The target was a bacterial plasmid stabilization system protein, possibly a single domain of it: MAEFEIFFKESVWKDIKKIPKKDLRKILKKIENLSDEPRPPGCEKLTGQERYRLRQGRYRIVYSIQENELTVWIVKISHRKDIYR

The starting binder was a 126-residue nanobody: EVQLVESGGGLVQPGGSLRLSCAASGFKLRGLWQYWVRQAPGKGLEWVATITRRRGTKYYVDSVKGRFTISRDNAKKSLYLQMNSLRAEDTAVYYCARGLTLIYGGIVQIIDIKYRGQGTLVTVSS

Predicted starting complex, target first:
């Protein structure tokens, strides 16, 4: 089974700096698993784009898959703003 | 359980060479970046070199470019660091590590160190 290499867009560094360490570790664990299976249960393909979304707690992870290059690019990590808003 | 064991450190004179080895064991090392970091006395961790798993692309901190070479042997689950033209400022405990890394414009930013060994001491002294 093919292994995907995981890269992060530079802008994601700004996202990561805002995330508490305990939440970040859970997010990174979910990202790590994309190397073995880039379309895991719970991923959603975003309409009209070659992008996918996963959730981890109150966070959303947006990524793209470059199948021919066996590469996953993490594009954005964002907090769901307010659960009740 | 994942284990990383570094070896090959020692005392060497300036201008000398050492080859560090890192043996990996465990059932899941896929998807993580392979890299060397070092910690000089009284300082924080400094990233030294990274090699990508699939393409084998190599990245180095500027201070070691042209002197250090990262390599690997996937069949042996081993990572290596050939260190030539050693300088006093290379004195540090060297760790092999696996984790997630951001790469932008030739800059490597370690996001999370998932696994790290106990380290191997390199001392460069005349």

The target site combined strand residues, including Glu5 to Phe8, with helical ones such as Glu10, Trp13, Leu28, Glu32 and Asp36, and loop residues such as Glu3. Numbering runs sequentially along each chain, not by an antibody scheme, and CDR1 to CDR3 are the nanobody's binding loops. All structures and binding effects were computed, not measured.

## Variant 1

Tryptophan 33 went to tyrosine, arginine 55 to threonine and isoleucine 103 to tyrosine, one substitution per binding loop. The starting design had no reliable placement on the target, so its contacts were unknown. This sequence was predicted to bind with about unchanged tightness. Its placement was also uncertain, and the start remained the working design.

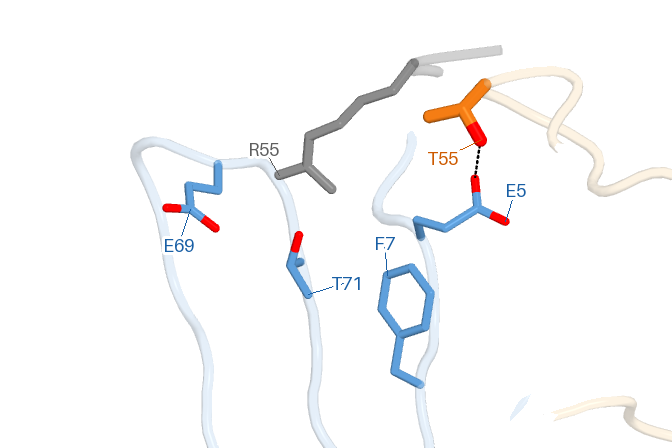
Arginine 55 (gray) to threonine (orange), with target Glu5, Phe7, Glu69 and Thr71 in blue. Here and below, any dashes link polar atoms that lie close in one sampled model; the text counts only contacts that most of the models share.

## Variant 2

Tryptophan 33 went to alanine and arginine 55 to glycine, removing two large side chains with unknown contacts. The computed effect on binding was roughly neutral. No dependable pose emerged, and neither substitution was kept.

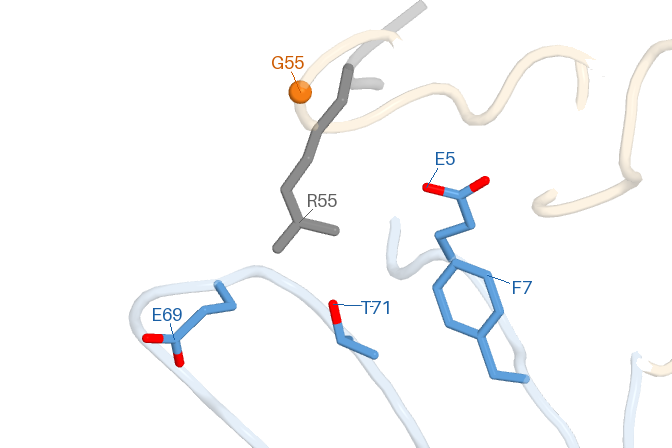
Arginine 55 to glycine, with target Glu5, Phe7, Glu69 and Thr71.

## Variant 3

Tryptophan 33 went to arginine, arginine 54 to glutamate and leucine 102 to tyrosine, again without known contacts. Predicted affinity decreased relative to the working design. With neither structure trustworthy, the cause was unclear.

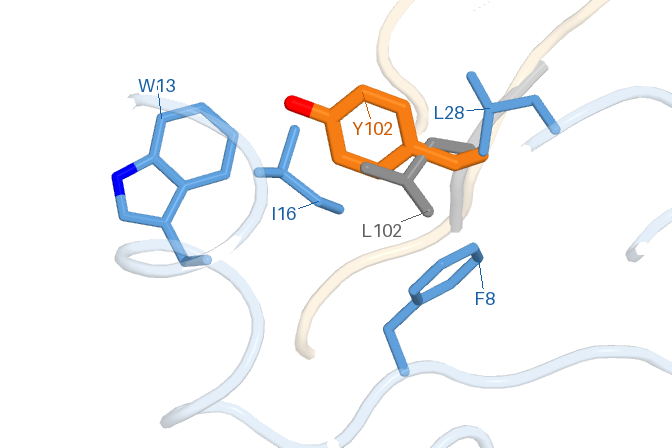
Leucine 102 to tyrosine, the old binder overlaid on the new pose, with target Phe8, Trp13, Ile16 and Leu28.

## Variant 4

In CDR3, tyrosine 104, whose partners were unknown, went to valine. The sequence was predicted to bind far more tightly and became the working design. The nanobody now had a credible pose, with Val104 against target Glu10 and Trp13. A compact side chain probably let the loop settle where the bulky ring had not.

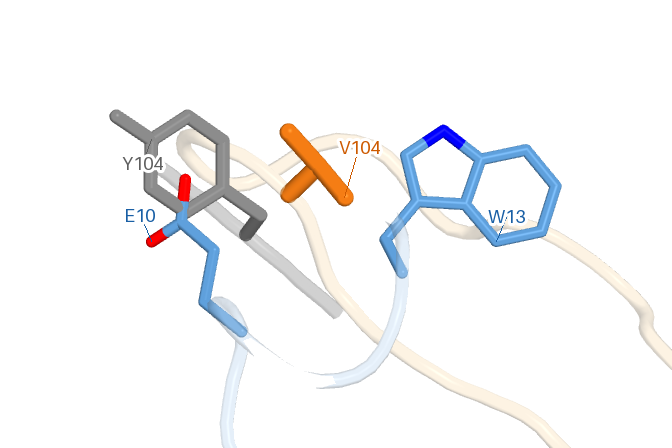
Tyrosine 104 to valine, the old binder overlaid on the new pose, with target Glu10 and Trp13.

## Variant 5

In CDR1, leucine 29 went to histidine and arginine 30 to glycine. Leu29 had grazed target Glu3, while Arg30 lay against target Glu32 and formed a salt bridge with Asp36. The modelled effect on binding was negative. His29 only brushed target Glu3, and Gly30 made a backbone hydrogen bond to it, perhaps too little to replace the arginine's contacts.

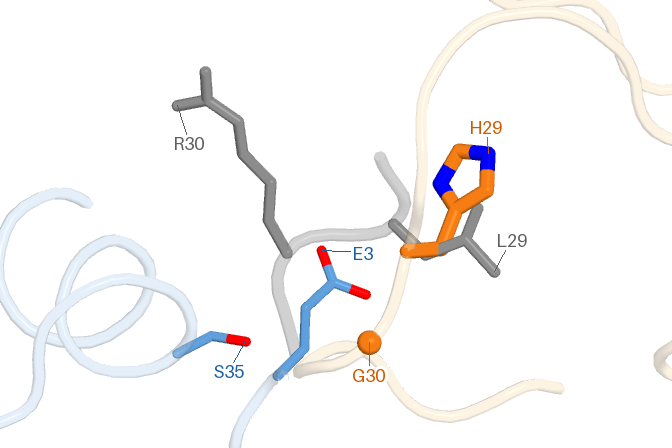
Arginine 30 to glycine and leucine 29 to histidine, the old binder overlaid on the new pose, with target Glu3 and Ser35.

## Variant 6

Arginine 53 went to leucine, leucine 102 to isoleucine and isoleucine 111 to leucine. In CDR2, Arg53 had a salt bridge to target Glu3 and a backbone hydrogen bond to Glu5. In CDR3, Leu102 touched target Phe8, Val12 and Trp13, and Ile111 touched target Phe8, Ile16 and Leu28.

Predicted affinity increased, and all three were carried forward. Leu53 lost the salt bridge but kept its bond to target Glu5 and packed against it. Ile102 additionally reached target Glu10, and Leu111 target Trp13. The binder's Gly31 and Trp33 moved their hydrogen bonds from target Ile6 to Glu3 and Glu5, respectively. Closer packing may have helped, though no substitution was isolated.

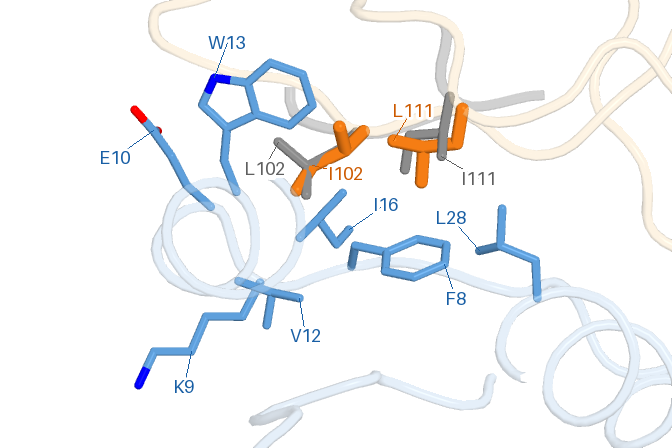
Leucine 102 to isoleucine and isoleucine 111 to leucine, with target Phe8, Lys9, Glu10, Val12, Trp13, Ile16 and Leu28.

## Variant 7

Glycine 31 went to aspartate and leucine 111 to phenylalanine. Gly31's backbone had bonded to target Glu3, and Leu111 sat among target Phe8, Trp13, Ile16 and Leu28. The sequence was predicted to bind far more loosely. It could no longer be placed reliably, so charge repulsion at 31 and crowding at 111 remained conjectures.

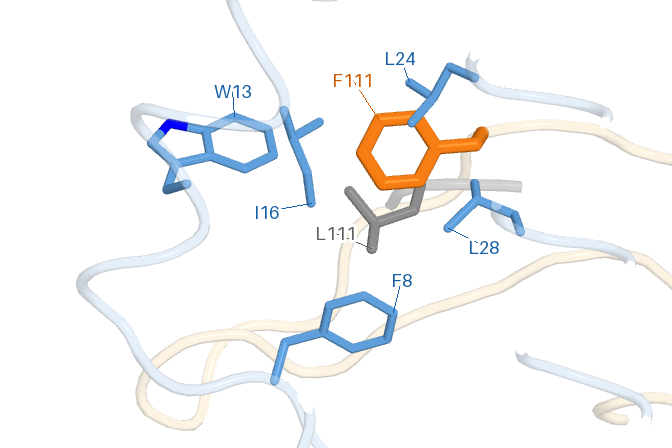
Leucine 111 to phenylalanine, with target Phe8, Trp13, Ile16, Leu24 and Leu28.

## Variant 8

Isoleucine 102, nestled against target Phe8, Glu10, Val12 and Trp13, went to phenylalanine. The computed effect on binding was strongly negative. Yet the ring kept those partners and reached target Ile16, while binder Asp112 gained a salt bridge to target Arg25. These contacts did not explain the loss, though the ring may have fitted the space poorly.

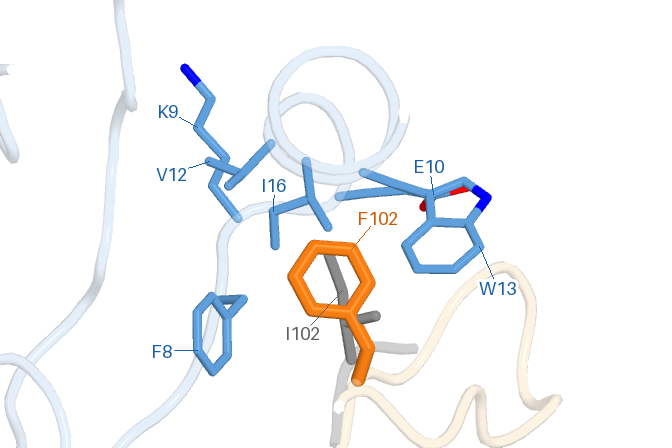
Isoleucine 102 to phenylalanine, with target Phe8, Lys9, Glu10, Val12, Trp13 and Ile16.

## Variant 9

Glycine 31 went to tyrosine and leucine 32 to tryptophan. Gly31 had hydrogen-bonded to target Glu3, and Leu32 rested on target Glu32. Predicted affinity decreased. The rings packed against the same partners, but the backbone bond disappeared, as did binder Arg30's salt bridge to target Asp36. The added bulk may have displaced CDR1.

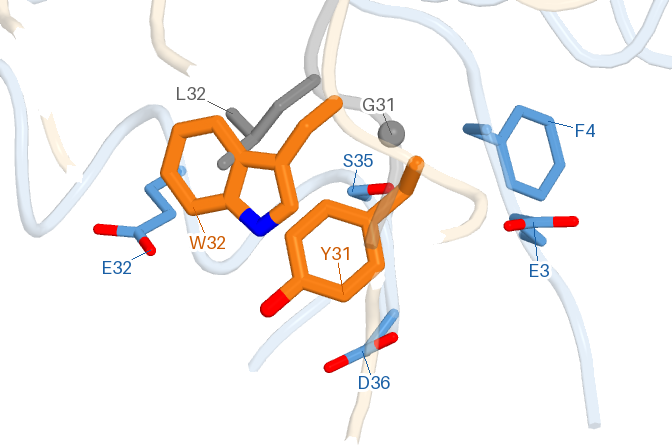
Glycine 31 to tyrosine and leucine 32 to tryptophan, with target Glu3, Phe4, Glu32, Ser35 and Asp36.

## Variant 10

Isoleucine 102, still against target Phe8, Glu10, Val12 and Trp13, went to tryptophan. The sequence was predicted to bind much more loosely. Trp102 traded target Glu10 for Ile16, and the binder's Gln109 and Leu111 both lost contact with target Trp13. The large ring probably pushed its neighbors away from the helix.

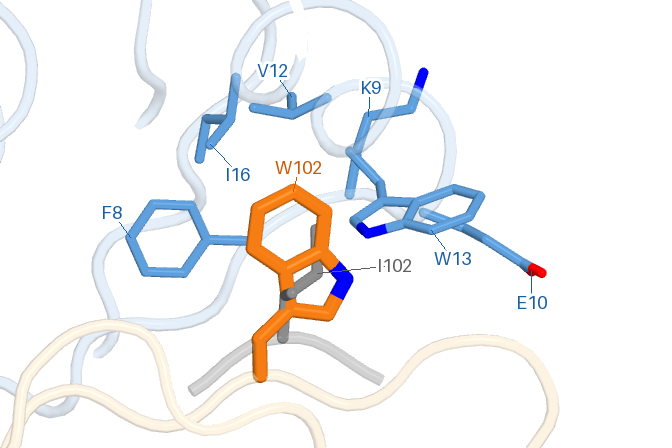
Isoleucine 102 to tryptophan, with target Phe8, Lys9, Glu10, Val12, Trp13 and Ile16.

## Variant 11

Arginine 55, which only skimmed target Glu69, went to tyrosine. The modelled effect on binding was about neutral, and arginine stayed. Tyr55 found no lasting partner, suggesting that this CDR2 position contributed little.

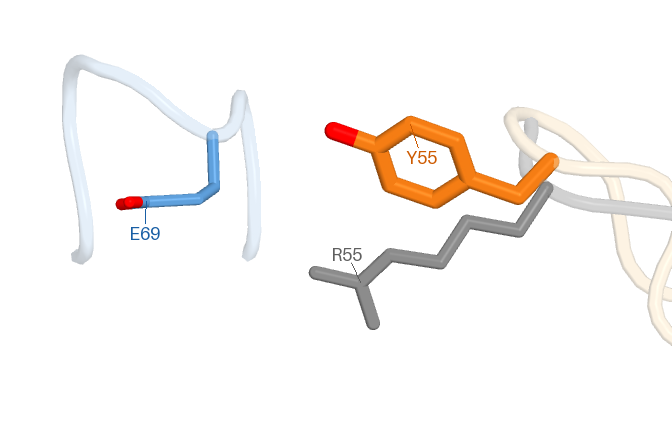
Arginine 55 to tyrosine, with target Glu69.

## Variant 12

Arginine 30 went to glycine and aspartate 112 to serine. Arg30 had packed and salt-bridged with target Asp36, its backbone bonding to Glu3, while Asp112 grazed target Leu28. Predicted affinity increased, and both substitutions entered the working design. Gly30 kept only the backbone bond. Ser112 hydrogen-bonded to target Glu32, which lost its salt bridge with binder Lys114. Removing a negative charge near that glutamate plausibly outweighed the losses.

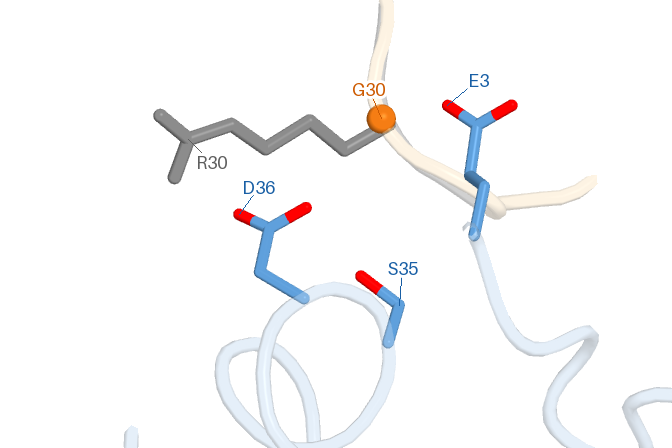
Arginine 30 to glycine, with target Glu3, Ser35 and Asp36.

## Variant 13

Threonine 52 went to alanine and isoleucine 102 to tyrosine. Thr52 had brushed target Glu5, and Ile102 now lay on target Phe8, Val12 and Trp13. The sequence was predicted to bind far more loosely. Ala52 still brushed target Glu5, while Tyr102 bonded to the backbone of target Glu10 but left Val12. Binder Val104 lost target Trp13, and binder Trp33 shifted from target Glu5 to Ile6. Given earlier variants, the ring was the likelier cause.

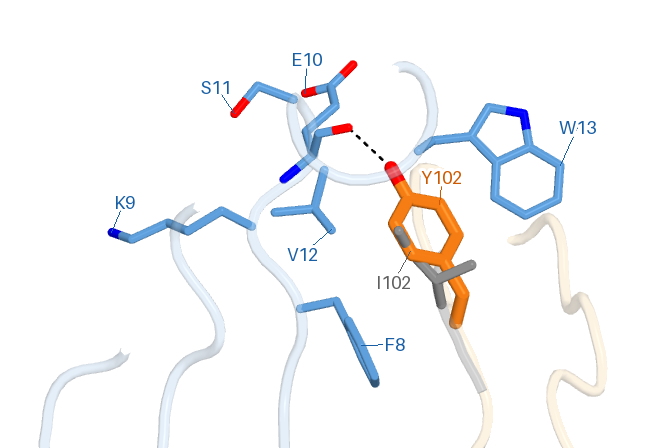
Isoleucine 102 to tyrosine, with target Phe8 through Trp13.

## Variant 14

Leucine 29, marginally touching target Glu3, went to histidine, and lysine 58, without a stable partner, went to threonine. The computed effect on binding was positive, and both were kept. His29 packed against target Glu32, hydrogen-bonded to Asn33 and made a backbone bond to Asp36. The binder's Leu32 and Lys114 regained target Glu32, while Thr58 stayed unengaged. The contacts pointed to histidine, although it had made none of them in variant 5, so its value probably depended on the surrounding sequence.

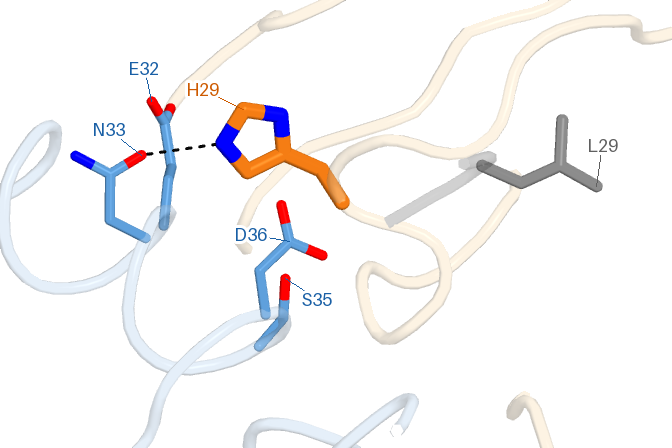
Leucine 29 to histidine, the old binder overlaid on the new pose, with target Glu32, Asn33, Ser35 and Asp36.

## Variant 15

Glutamine 34 went to proline and arginine 55 to glutamate. Neither had touched the target consistently. Predicted affinity was roughly maintained, and the working design stood. The new residues also lacked steady partners, which likely explained the tolerance.

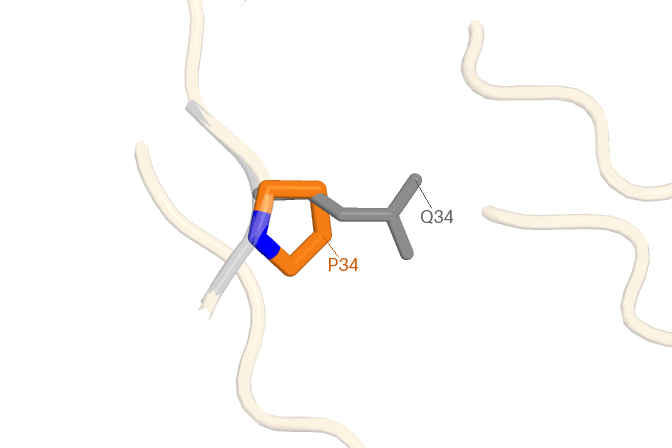
Glutamine 34 to proline, with no target residue near enough to draw.

## Variant 16

Glycine 30 went to aspartate, glutamine 109 to tyrosine and leucine 111 to glutamine. Gly30 had skimmed target Glu3, Ser35 and Asp36, Gln109 lay on target Trp13, and Leu111 met target Phe8, Trp13, Ile16 and Leu28. The sequence was predicted to bind far more loosely. No reliable pose remained, but an acid among acids and a polar group in a hydrophobic patch were both plausible causes.

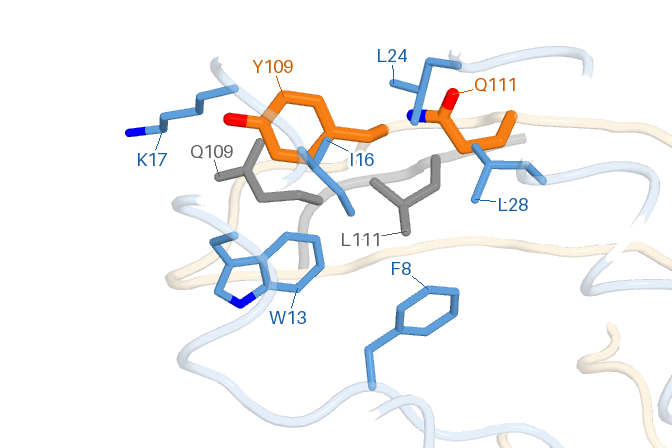
Leucine 111 to glutamine and glutamine 109 to tyrosine, with target Phe8, Trp13, Ile16, Lys17, Leu24 and Leu28.

## Variant 17

Serine 112, hydrogen-bonded to target Glu32, went back to aspartate. The modelled effect on binding was negative. Asp112 put a like charge beside that glutamate, suggesting repulsion and supporting serine's part in variant 12.

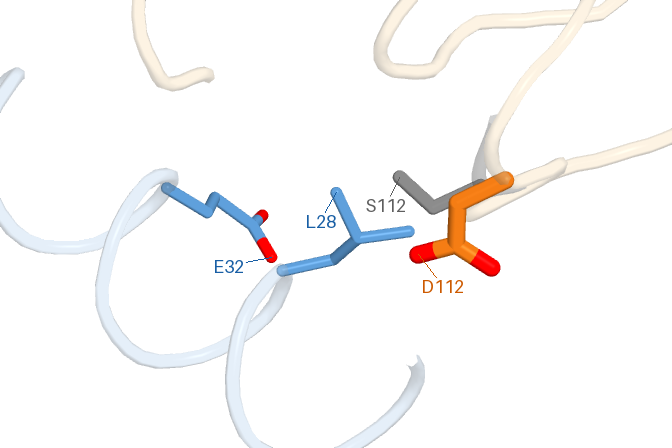
Serine 112 to aspartate, with target Leu28 and Glu32.

## Variant 18

Leucine 32 went to glutamine, valine 104 to arginine and glutamine 109 to methionine. Leu32 had touched target Glu32, Val104 target Glu10 and Trp13, and Gln109 target Trp13. Predicted affinity decreased. Arg104 and Met109 kept those partners, but Gln32 turned to bond with target Glu3, and binder His29 lost its helix contacts. A rearranged CDR1 may have been responsible.

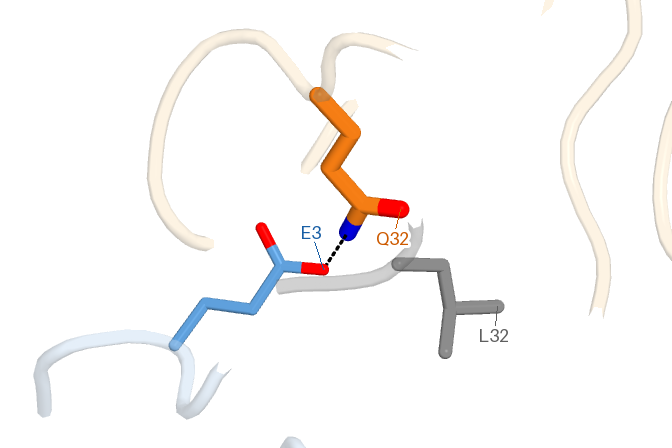
Leucine 32 to glutamine, the old binder overlaid on the new pose, with target Glu3.

## What the predictions favored

Variant 14 was the best design, predicted to bind far more tightly than the start, with a confidently modelled interface. It also carried the substitutions of variants 4, 6 and 12.

Its sequence was: EVQLVESGGGLVQPGGSLRLSCAASGFKHGGLWQYWVRQAPGKGLEWVATITLRRGTTYYVDSVKGRFTISRDNAKKSLYLQMNSLRAEDTAVYYCARGLTIIVGGIVQILSIKYRGQGTLVTVSS

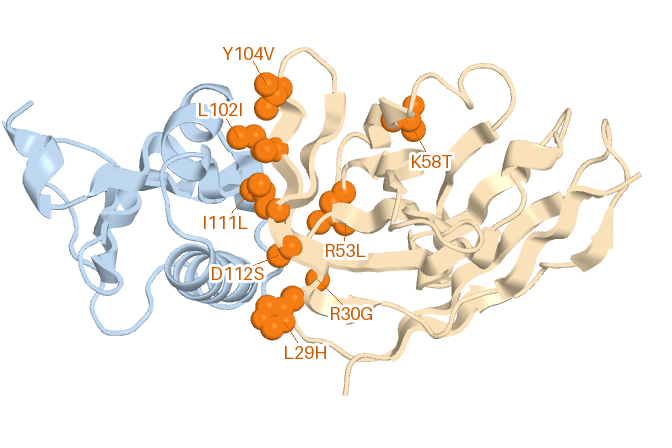
The whole final complex, with the target pale blue, the binder pale orange and side chains differing from the start as orange spheres.

The predictions favored aliphatic CDR3 side chains on the target's hydrophobic patch around Phe8, Trp13, Ile16 and Leu28. These were Ile102, Val104 and Leu111, alongside Leu100, which was never varied. Valine at 104 gave the clearest single gain.

Around the target's acidic Glu32 and Asp36, they favored hydrogen-bonding partners, the binder's His29 and Ser112, accompanied by packing from Leu32 and a salt bridge from Lys114. The binder's Trp33, Leu53 and Arg54 held the target strand at Glu5, whereas position 55 tolerated varied chemistry.

The clearest things to avoid were aromatic rings at binder position 102, tyrosine at 104 and aspartate at 112. Combined substitutions also argued, less firmly, against aromatic or polar residues at 111, acids at 30 or 31, and bulky rings at 31 and 32.